Q: The target is the acetolactate synthase small subunit: MTKHTLSVHLENKAGALVRVAALFSRRGFNIESLAVGPADEPGTSHMSIAVCVDERPLEQIVQQLSKLVNVISVQESSA

The starting antibody Fv, with each chain numbered sequentially, is: VH: EVKLLESGPGLVAPSESLSITCTISGFSLTKYGVSWIRQPPGKGLEWLGVIWSLGDTNFNSLFKSRLSITRDNSKSQVFLEMDSLQTDDTAMYYCAKMFHHLGMDYWGQGTSVTVSS VL: EIVMTQSPKFMSTSIGDRVNITCKATQNIELGVTWYQQKPGQSPQALIFLASFRFTGVPARFTGSGSGTDFTLTINNVKSEDLADYFCLQVNELPLTFGSGTKLEIK

The predicted pose of the binder on its target:
């Protein structure tokens, strides 16, 4: 089990944050912690998501998150 | 400290207009939206509308023709205006800070508005 | 608009009990529920967002669960200060819509 933190930059649109969280749930990941704050660019937010993974490649969920309509970028945070 | 405080007229005659001012501190209107919600006496909560951080608005369709929400970022104030009040518009009126698009995280104490002749 | 049906409407409980309050949405809202507590004479206070995450300062005895259309707020080890009305709010789409509320009384 390894803890990873993802930083998601997204547009402030109805349902955008819900869809990000739901993607993790649909893929069977447990969100250990979650924080949301405003981003520097107006009308956008950063969402920080901590997950623990054992075998599943994190790269797949990063790619899937990046394809969501209101997601601007996804990065793994150093920490 | 995030704080919101509503200031309104208290008593409004039927068919008149309502104006309520929400004064905020501890956050920026350019970063977070503000919603208006009301609660008739002994009843549940009704979402009226929102002004978002970019200044755009959305309204509950039940009230859309009667509502205006505006703001003055330099004064840290948001304004609710409602036209053509009737007795069933009697309620506690709240402003609340938006937690992005996930609802409201901080609420004002509310201001009581009674519509009566 | 999405209607949130909340049950029970009234509940009387004892200190130390476990309480479940439910909301059912008329359509799939995934995790798009926020829960509120409103103590007598006070404005609402936020408890839970995204169905299961506590807002800062909310005691761990408050937990949320569910997804899709069925959602539950659980209060473990009820305390006297938990006397309040409880509301769910759907946040998946506008207009934002509240459940009708649950009044919790402490015996």
């Amino acid at each position: 089990m390894t803890k990873h933190t993802l930083s998601v930059h997204l547009e402030n649109k109805a349902g955008a944050l819900v869809r990000v969280a739901a993607l993790f749930s649909r893929r069977g990941f447990n969100i250990e912690s979650l924080a949301v704050g405003p981003a520097d660019e107006p009308g956008t937010s950063h969402m920080s998501i901590a997950v623990c993974v054992d075998e599943r490649p994190l790269e797949q969920i990063v790619q899937q998150l990046s394809k969501l309509v209101n997601v601007i970028s996804v990065q793994e945070s150093s920490a | 400290e995030v704080k919101l405080l509503e200031s309104g007229p208290g008593l409004v005659a039927p068919s008149e207009s309502l104006s309520i001012t929400c004064t905020i501190s501890g956050f920026s209107l350019t970063k977070y939206g503000v919603s208006w919600i009301r609660q008739p006496p002994g009843k549940g909560l009704e979402w009226l509308g929102v002004i978002w951080s970019l200044g755009d608005t959305n309204f509950n369709s039940l009230f859309k023709s009667r509502l205006s929400i505006t703001r003055d970022n330099s004064k840290s104030q948001v304004f609710l205006e409602m036209d053509s009040l009737q007795t069933d518009d009697t309620a506690m009126y709240y402003c609340a800070k938006m937690f992005h698009h996930l609802g409201m995280d901080y609420w004002g104490q509310g201001t009581s508005v009674t519509v009566s002749s | 608009e999405i209607v949130m049906t909340q049950s029970p409407k009234f509940m009387s409980t004892s200190i130390g009990d476990r309480v479940n309050i439910t909301c059912k949405a008329t359509q799939n809202i995934e995790l798009g529920v926020t829960w509120y507590q409103q103590k007598p004479g006070q404005s609402p206070q936020a408890l839970i967002f995204l169905a299961s995450f506590r807002f800062t300062g909310v005691p761990a005895r408050f937990t949320g669960s569910g997804s899709g259309t069925d959602f539950t707020l659980t209060i473990n080890n009820v305390k006297s200060e938990d006397l309040a009305d409880y509301f769910c709010l759907q946040v998946n789409e506008l207009p934002l819509t509240f459940g009708s509320g649950t009044k919790l009384e402490i015996k």

A: Every structure and outcome here comes from computational prediction, not from measurement.

Q: In the model, does light Glu30→Asp tighten or loosen the complex?

A: Neither; predicted binding is about the same. In CDR-L1, either side chain rests against target Ala22 and forms a salt bridge with target Arg26, so the shorter acid apparently still reaches its partner. The starting design remains the current lead.

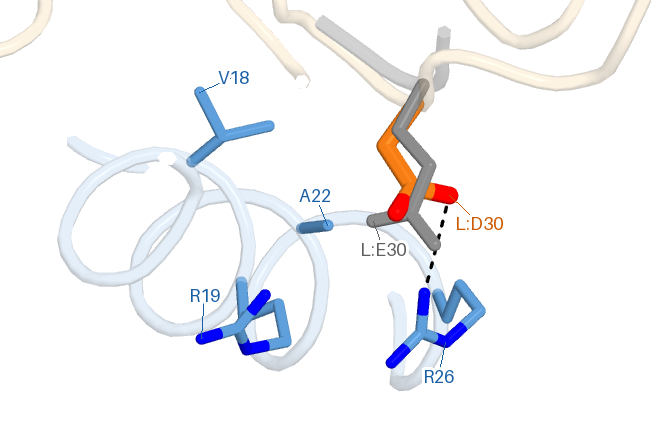
Light Glu30→Asp beside target Ala22 and Arg26, with the old side chain gray, the new one orange and target residues blue. Throughout, dashed lines are the polar contacts of just the one model drawn; the text counts only contacts that most of the models share.

Q: What is the expected outcome of heavy Leu54→Asp with heavy His100→Phe?

A: Probably improved binding, and both changes enter the current lead. In CDR-H3, Phe100 gives up the histidine's hydrogen bond to target Ser45 but lies against that residue, and it keeps contact with target Leu17, Val36, Gly37 and Pro38. A nonpolar ring may suit this largely nonpolar patch better. In CDR-H2, Asp54 loses the leucine's contacts with target Pro42 and Gly43. The trial does not show which change supplies the gain.

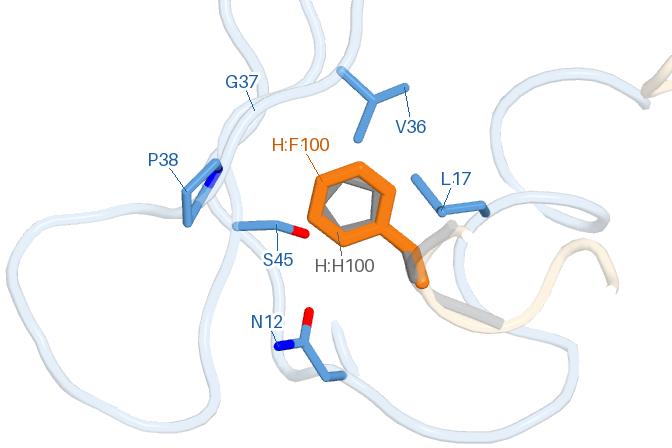
Heavy His100→Phe among target Leu17, Val36, Gly37, Pro38 and Ser45.

Q: Does heavy Tyr32→Ala with light Leu50→Asn strengthen or weaken the complex?

A: It is predicted to weaken it greatly, so neither change is kept. In the current lead, heavy Tyr32 in CDR-H1 leans on target Pro38, while light Leu50 in CDR-L2 meets target Val18, Ala21 and Leu34. The variant cannot be placed reliably on the target, so its contacts are unknown. Removing the ring or putting an amide against nonpolar side chains could each be costly.

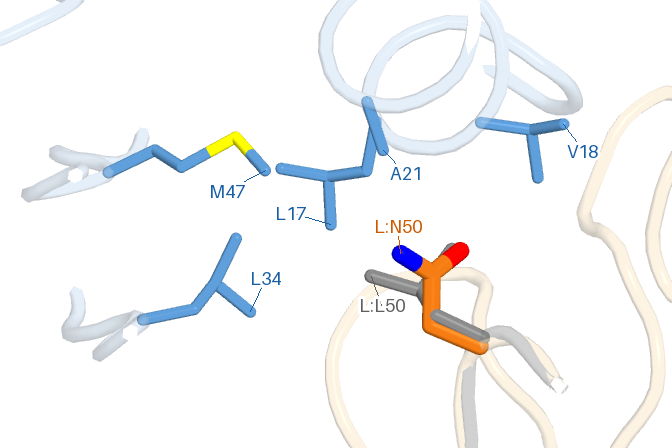
Light Leu50→Asn, overlaid on the earlier design's pose, near target Val18, Ala21 and Leu34.

Q: What happens to binding with heavy Phe100→Tyr and light Leu31→Phe?

A: Predicted binding falls sharply, and the current lead stands. Heavy Phe100 sits against the patch around target Val36 and Pro38, and light Leu31 in CDR-L1 touches target Ala21 and Ala22 on a helix. No dependable arrangement emerges for the variant. The added hydroxyl or the bulkier light-chain residue may fit poorly, but neither can be singled out.

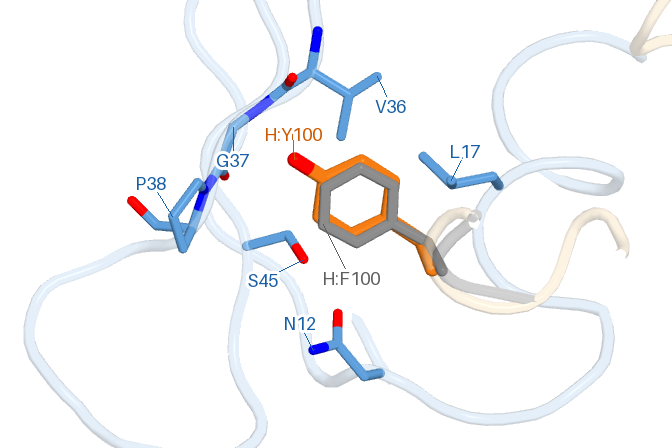
Heavy Phe100→Tyr with target Leu17, Val36, Gly37, Pro38 and Ser45.

Q: Is heavy His101→Ile with light Asn92→Leu likely to hurt the interaction?

A: Yes, it is expected to hurt, and both are dropped. Heavy His101 in CDR-H3 hydrogen-bonds to the backbone of target Asn12, Lys13 and Ala14. Isoleucine spreads its contact from that loop to target Leu17, but its side chain cannot make those bonds. In CDR-L3, light Asn92 only grazes the target, whereas Leu92 meets target Val18 and forms a backbone-to-backbone hydrogen bond with target Gly15. The added contact may not repay the loss of the histidine's bonds.

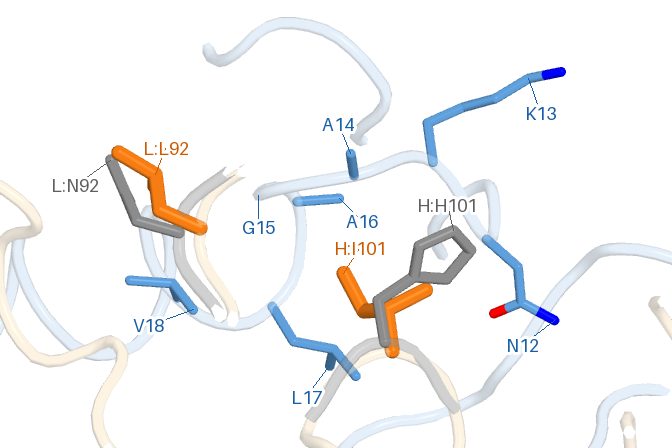
Heavy His101→Ile and light Asn92→Leu along target Asn12 through Val18.

Q: Does binding get worse or better with light Leu94→Pro and light Leu96→Tyr?

A: Better, by prediction, and both CDR-L3 changes join the current lead. Pro94 settles against target Ala14, which Leu94 only brushes. Tyr96 just reaches the same alanine, where Leu96 has no consistent contact. Closer packing may help, and proline may also stiffen the antibody loop.

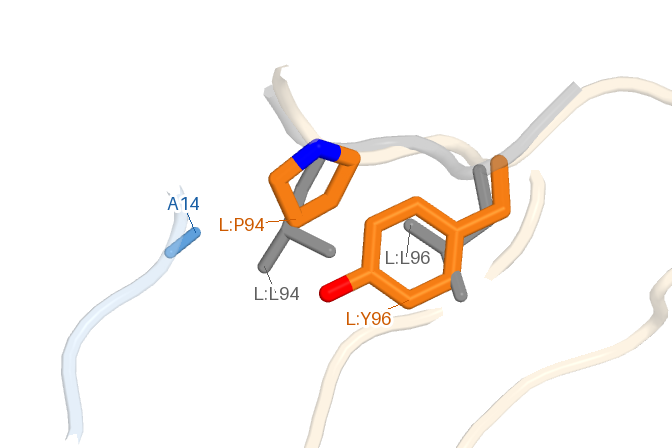
Light Leu94→Pro and Leu96→Tyr around target Ala14.

Q: In the model, does heavy Phe99→His tighten or loosen the complex?

A: It tightens the modelled complex and is carried forward. Phe99 in CDR-H3 has no lasting contact with the target, and His99 only skims target Val36. So faint a contact does not explain the gain.

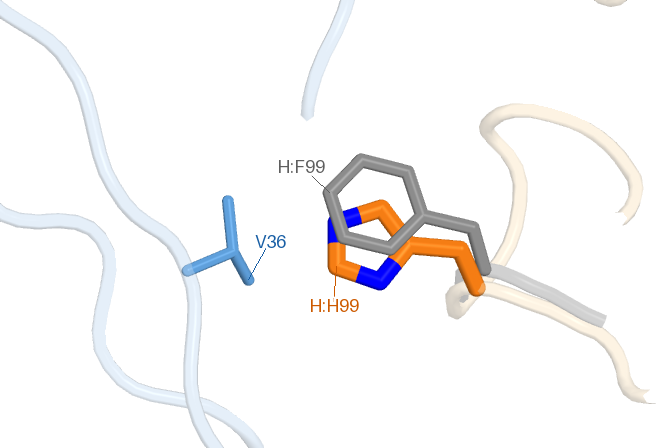
Heavy Phe99→His near target Val36.

Q: What is the expected outcome of heavy His101→Tyr?

A: Much diminished binding is expected, so histidine stays. Both rings lie against target Asn12, Lys13 and Ala14. In the current lead, histidine hydrogen-bonds to the backbone of target Asn12 and Ala14, while tyrosine keeps only the Asn12 bond. This loop seems to favor histidine's compact ring and the placement of its nitrogens, which also fits the isoleucine trial.

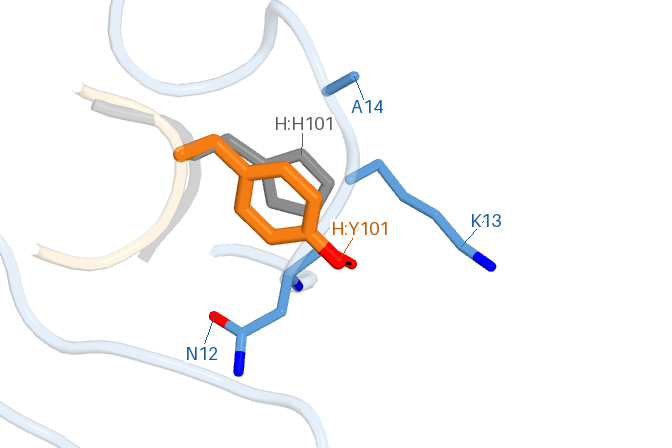
Heavy His101→Tyr beside target Asn12, Lys13 and Ala14.

Q: Does heavy Tyr32→Val with light Phe53→Met strengthen or weaken the complex?

A: It weakens the predicted complex substantially, and neither is adopted. Heavy Val32 loses the tyrosine's contact with target Pro38. In CDR-L2, light Phe53 covers target Ile31 and Leu34, but methionine retains only Ile31. Each change removes a broad aromatic face, and either loss could matter.

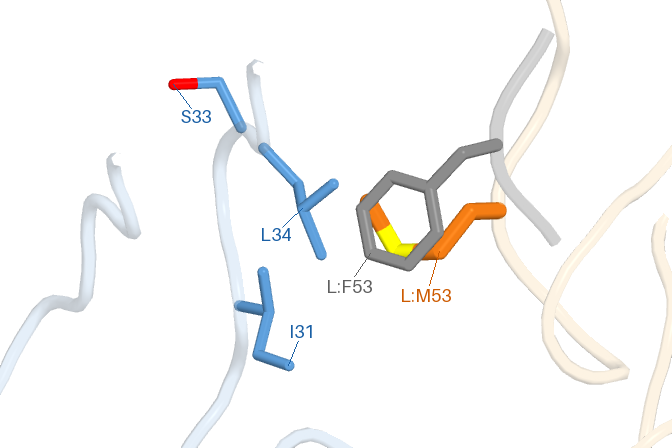
Light Phe53→Met near target Ile31, Ser33 and Leu34.

Q: What happens to binding with light Phe53→Tyr and light Pro94→Gly?

A: It drops steeply in the model, leaving the current lead as it is. Tyr53 keeps target Ile31 but loses target Leu34, and Gly94 hardly reaches target Ala14, where proline sits closely. Elsewhere, light Leu31 loses target Ala22, while heavy His101 gains a hydrogen bond to the backbone of target Lys13. The extra hydroxyl or a more flexible CDR-L3 might shift the fit.

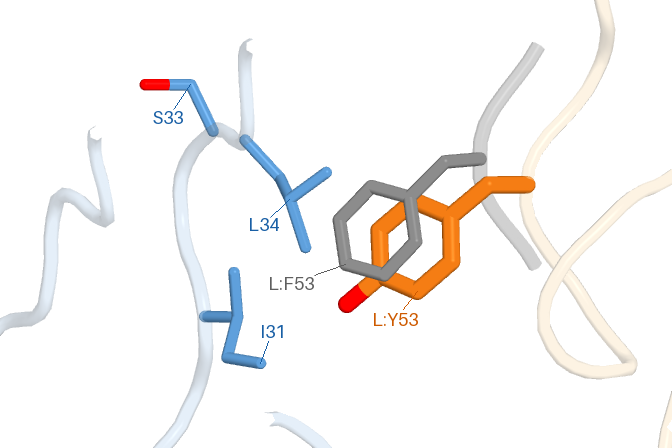
Light Phe53→Tyr near target Ile31, Ser33 and Leu34.

Q: Is light Leu50→Gly with light Pro94→Ser likely to hurt the interaction?

A: Yes, it is predicted to hurt badly, and both are discarded. Glycine removes the side chain that spans target Val18, Ala21 and Leu34, and serine replaces the ring resting on target Ala14. Lost nonpolar packing is a plausible cause, though the variant's placement is too uncertain to show new contacts.

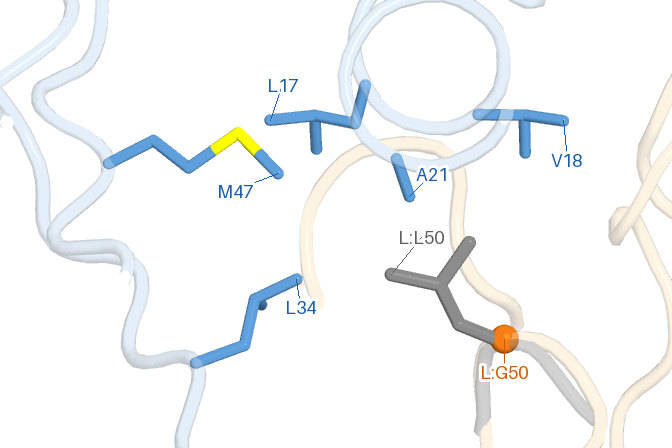
Light Leu50→Gly with target Val18, Ala21 and Leu34.

Q: Does binding get worse or better with heavy Leu102→Arg and light Tyr96→His?

A: Far worse, by prediction, so the current lead holds. Heavy Leu102 in CDR-H3 rests on target Leu17, whereas arginine contacts target Val36 and hydrogen-bonds to its backbone. Light His96 loses the tyrosine's faint touch on target Ala14.

The neighbors rearrange too. Heavy Lys31 gains a salt bridge with target Asp40, and heavy His99 settles on target Val36 and Gly37, but heavy Phe100 loses target Val36, Gly37 and Pro38. The new interactions apparently do not make up for the displaced nonpolar packing.

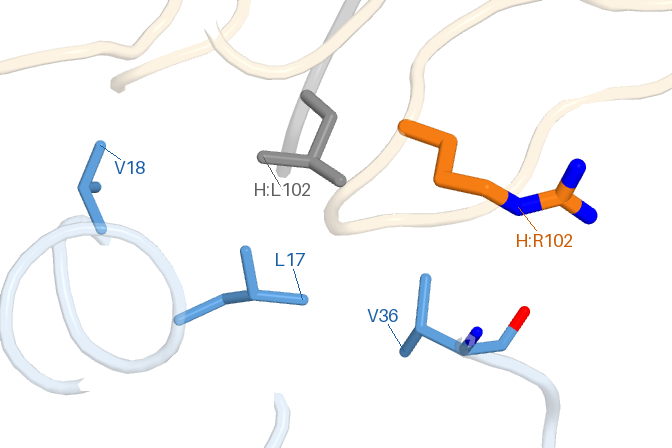
Heavy Leu102→Arg among target Leu17, Val18 and Val36.

Q: In the model, does heavy Tyr32→Asn with heavy Leu102→Phe tighten or loosen the complex?

A: It loosens the modelled complex greatly, and neither is kept. The original residues meet target Pro38 and Leu17 respectively, and the variant has no trustworthy bound structure to compare. Asparagine may cover the proline poorly, or phenylalanine may be too bulky for the leucine's place.

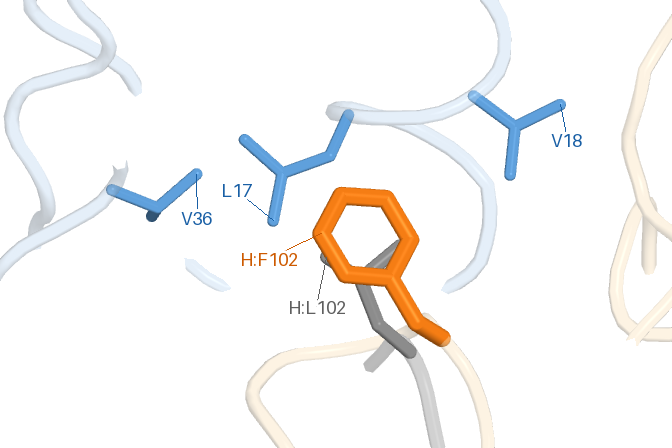
Heavy Leu102→Phe among target Leu17, Val18 and Val36.

Q: What is the expected outcome of light Tyr96→Leu?

A: Diminished binding is expected, so tyrosine stays. Restoring the starting leucine removes the glancing contact with target Ala14. Because light Pro94 remains, this trial shows that Tyr96 contributes in its own right, although that small contact hardly explains why.

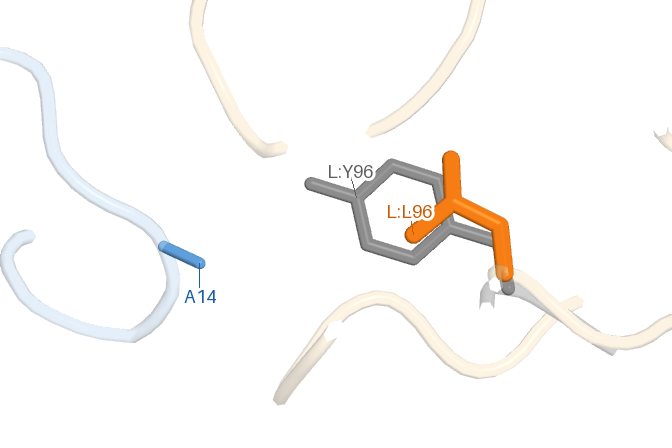
Light Tyr96→Leu near target Ala14.

Q: Does heavy Leu102→Asn strengthen or weaken the complex?

A: It is predicted to weaken it severely and is not adopted. Asparagine is close to leucine in size but polar, and it only grazes target Leu17, which suggests that nonpolar packing matters here. Light Glu30 also loses its salt bridge with target Arg26 and gains contact with target Val18, so the effect may extend beyond one position.

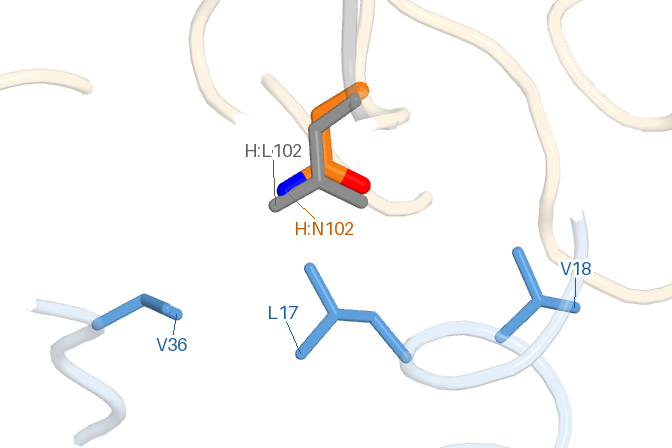
Heavy Leu102→Asn among target Leu17, Val18 and Val36.

Q: Which design is best overall?

A: The one carrying heavy Leu54→Asp, Phe99→His and His100→Phe with light Leu94→Pro and Leu96→Tyr. It is predicted to bind far better than the start, with a confidently modelled interface. Its sequence is: VH: EVKLLESGPGLVAPSESLSITCTISGFSLTKYGVSWIRQPPGKGLEWLGVIWSDGDTNFNSLFKSRLSITRDNSKSQVFLEMDSLQTDDTAMYYCAKMHFHLGMDYWGQGTSVTVSS VL: EIVMTQSPKFMSTSIGDRVNITCKATQNIELGVTWYQQKPGQSPQALIFLASFRFTGVPARFTGSGSGTDFTLTINNVKSEDLADYFCLQVNEPPYTFGSGTKLEIK

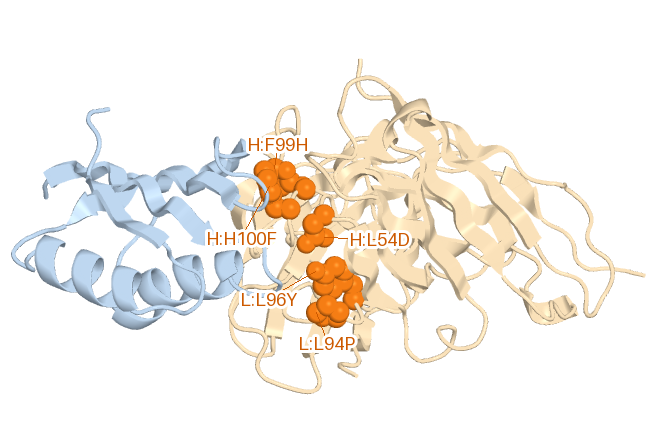
The whole final complex, with the target pale blue, the binder pale orange and side chains that differ from the start as orange spheres.

Q: What does this target want from a binder?

A: The predictions favor mostly nonpolar packing with a few well-placed polar groups. On the heavy chain, that means Phe100 against target Val36, Gly37, Pro38 and Ser45, the Tyr32 ring on target Pro38, and aliphatic Leu102 on target Leu17. Heavy His101 supplies hydrogen bonds to the backbone of target Asn12 and Ala14.

On the light chain, Leu31 and Leu50 cover the helix around target Ala21. Light Phe49, Leu50 and Phe53 gather on target Leu34, and light Pro94 meets target Ala14. Either acid at light position 30 pairs with target Arg26. Heavy His99 and light Tyr96 are also favored despite little direct contact.

The clearest things to avoid are tyrosine at heavy 101, asparagine at heavy 102 and, less severely, leucine at light 96. The predictions also discourage shrinking heavy Tyr32, making light Leu50 tiny or polar, and replacing light Phe53, though that evidence comes only from paired changes.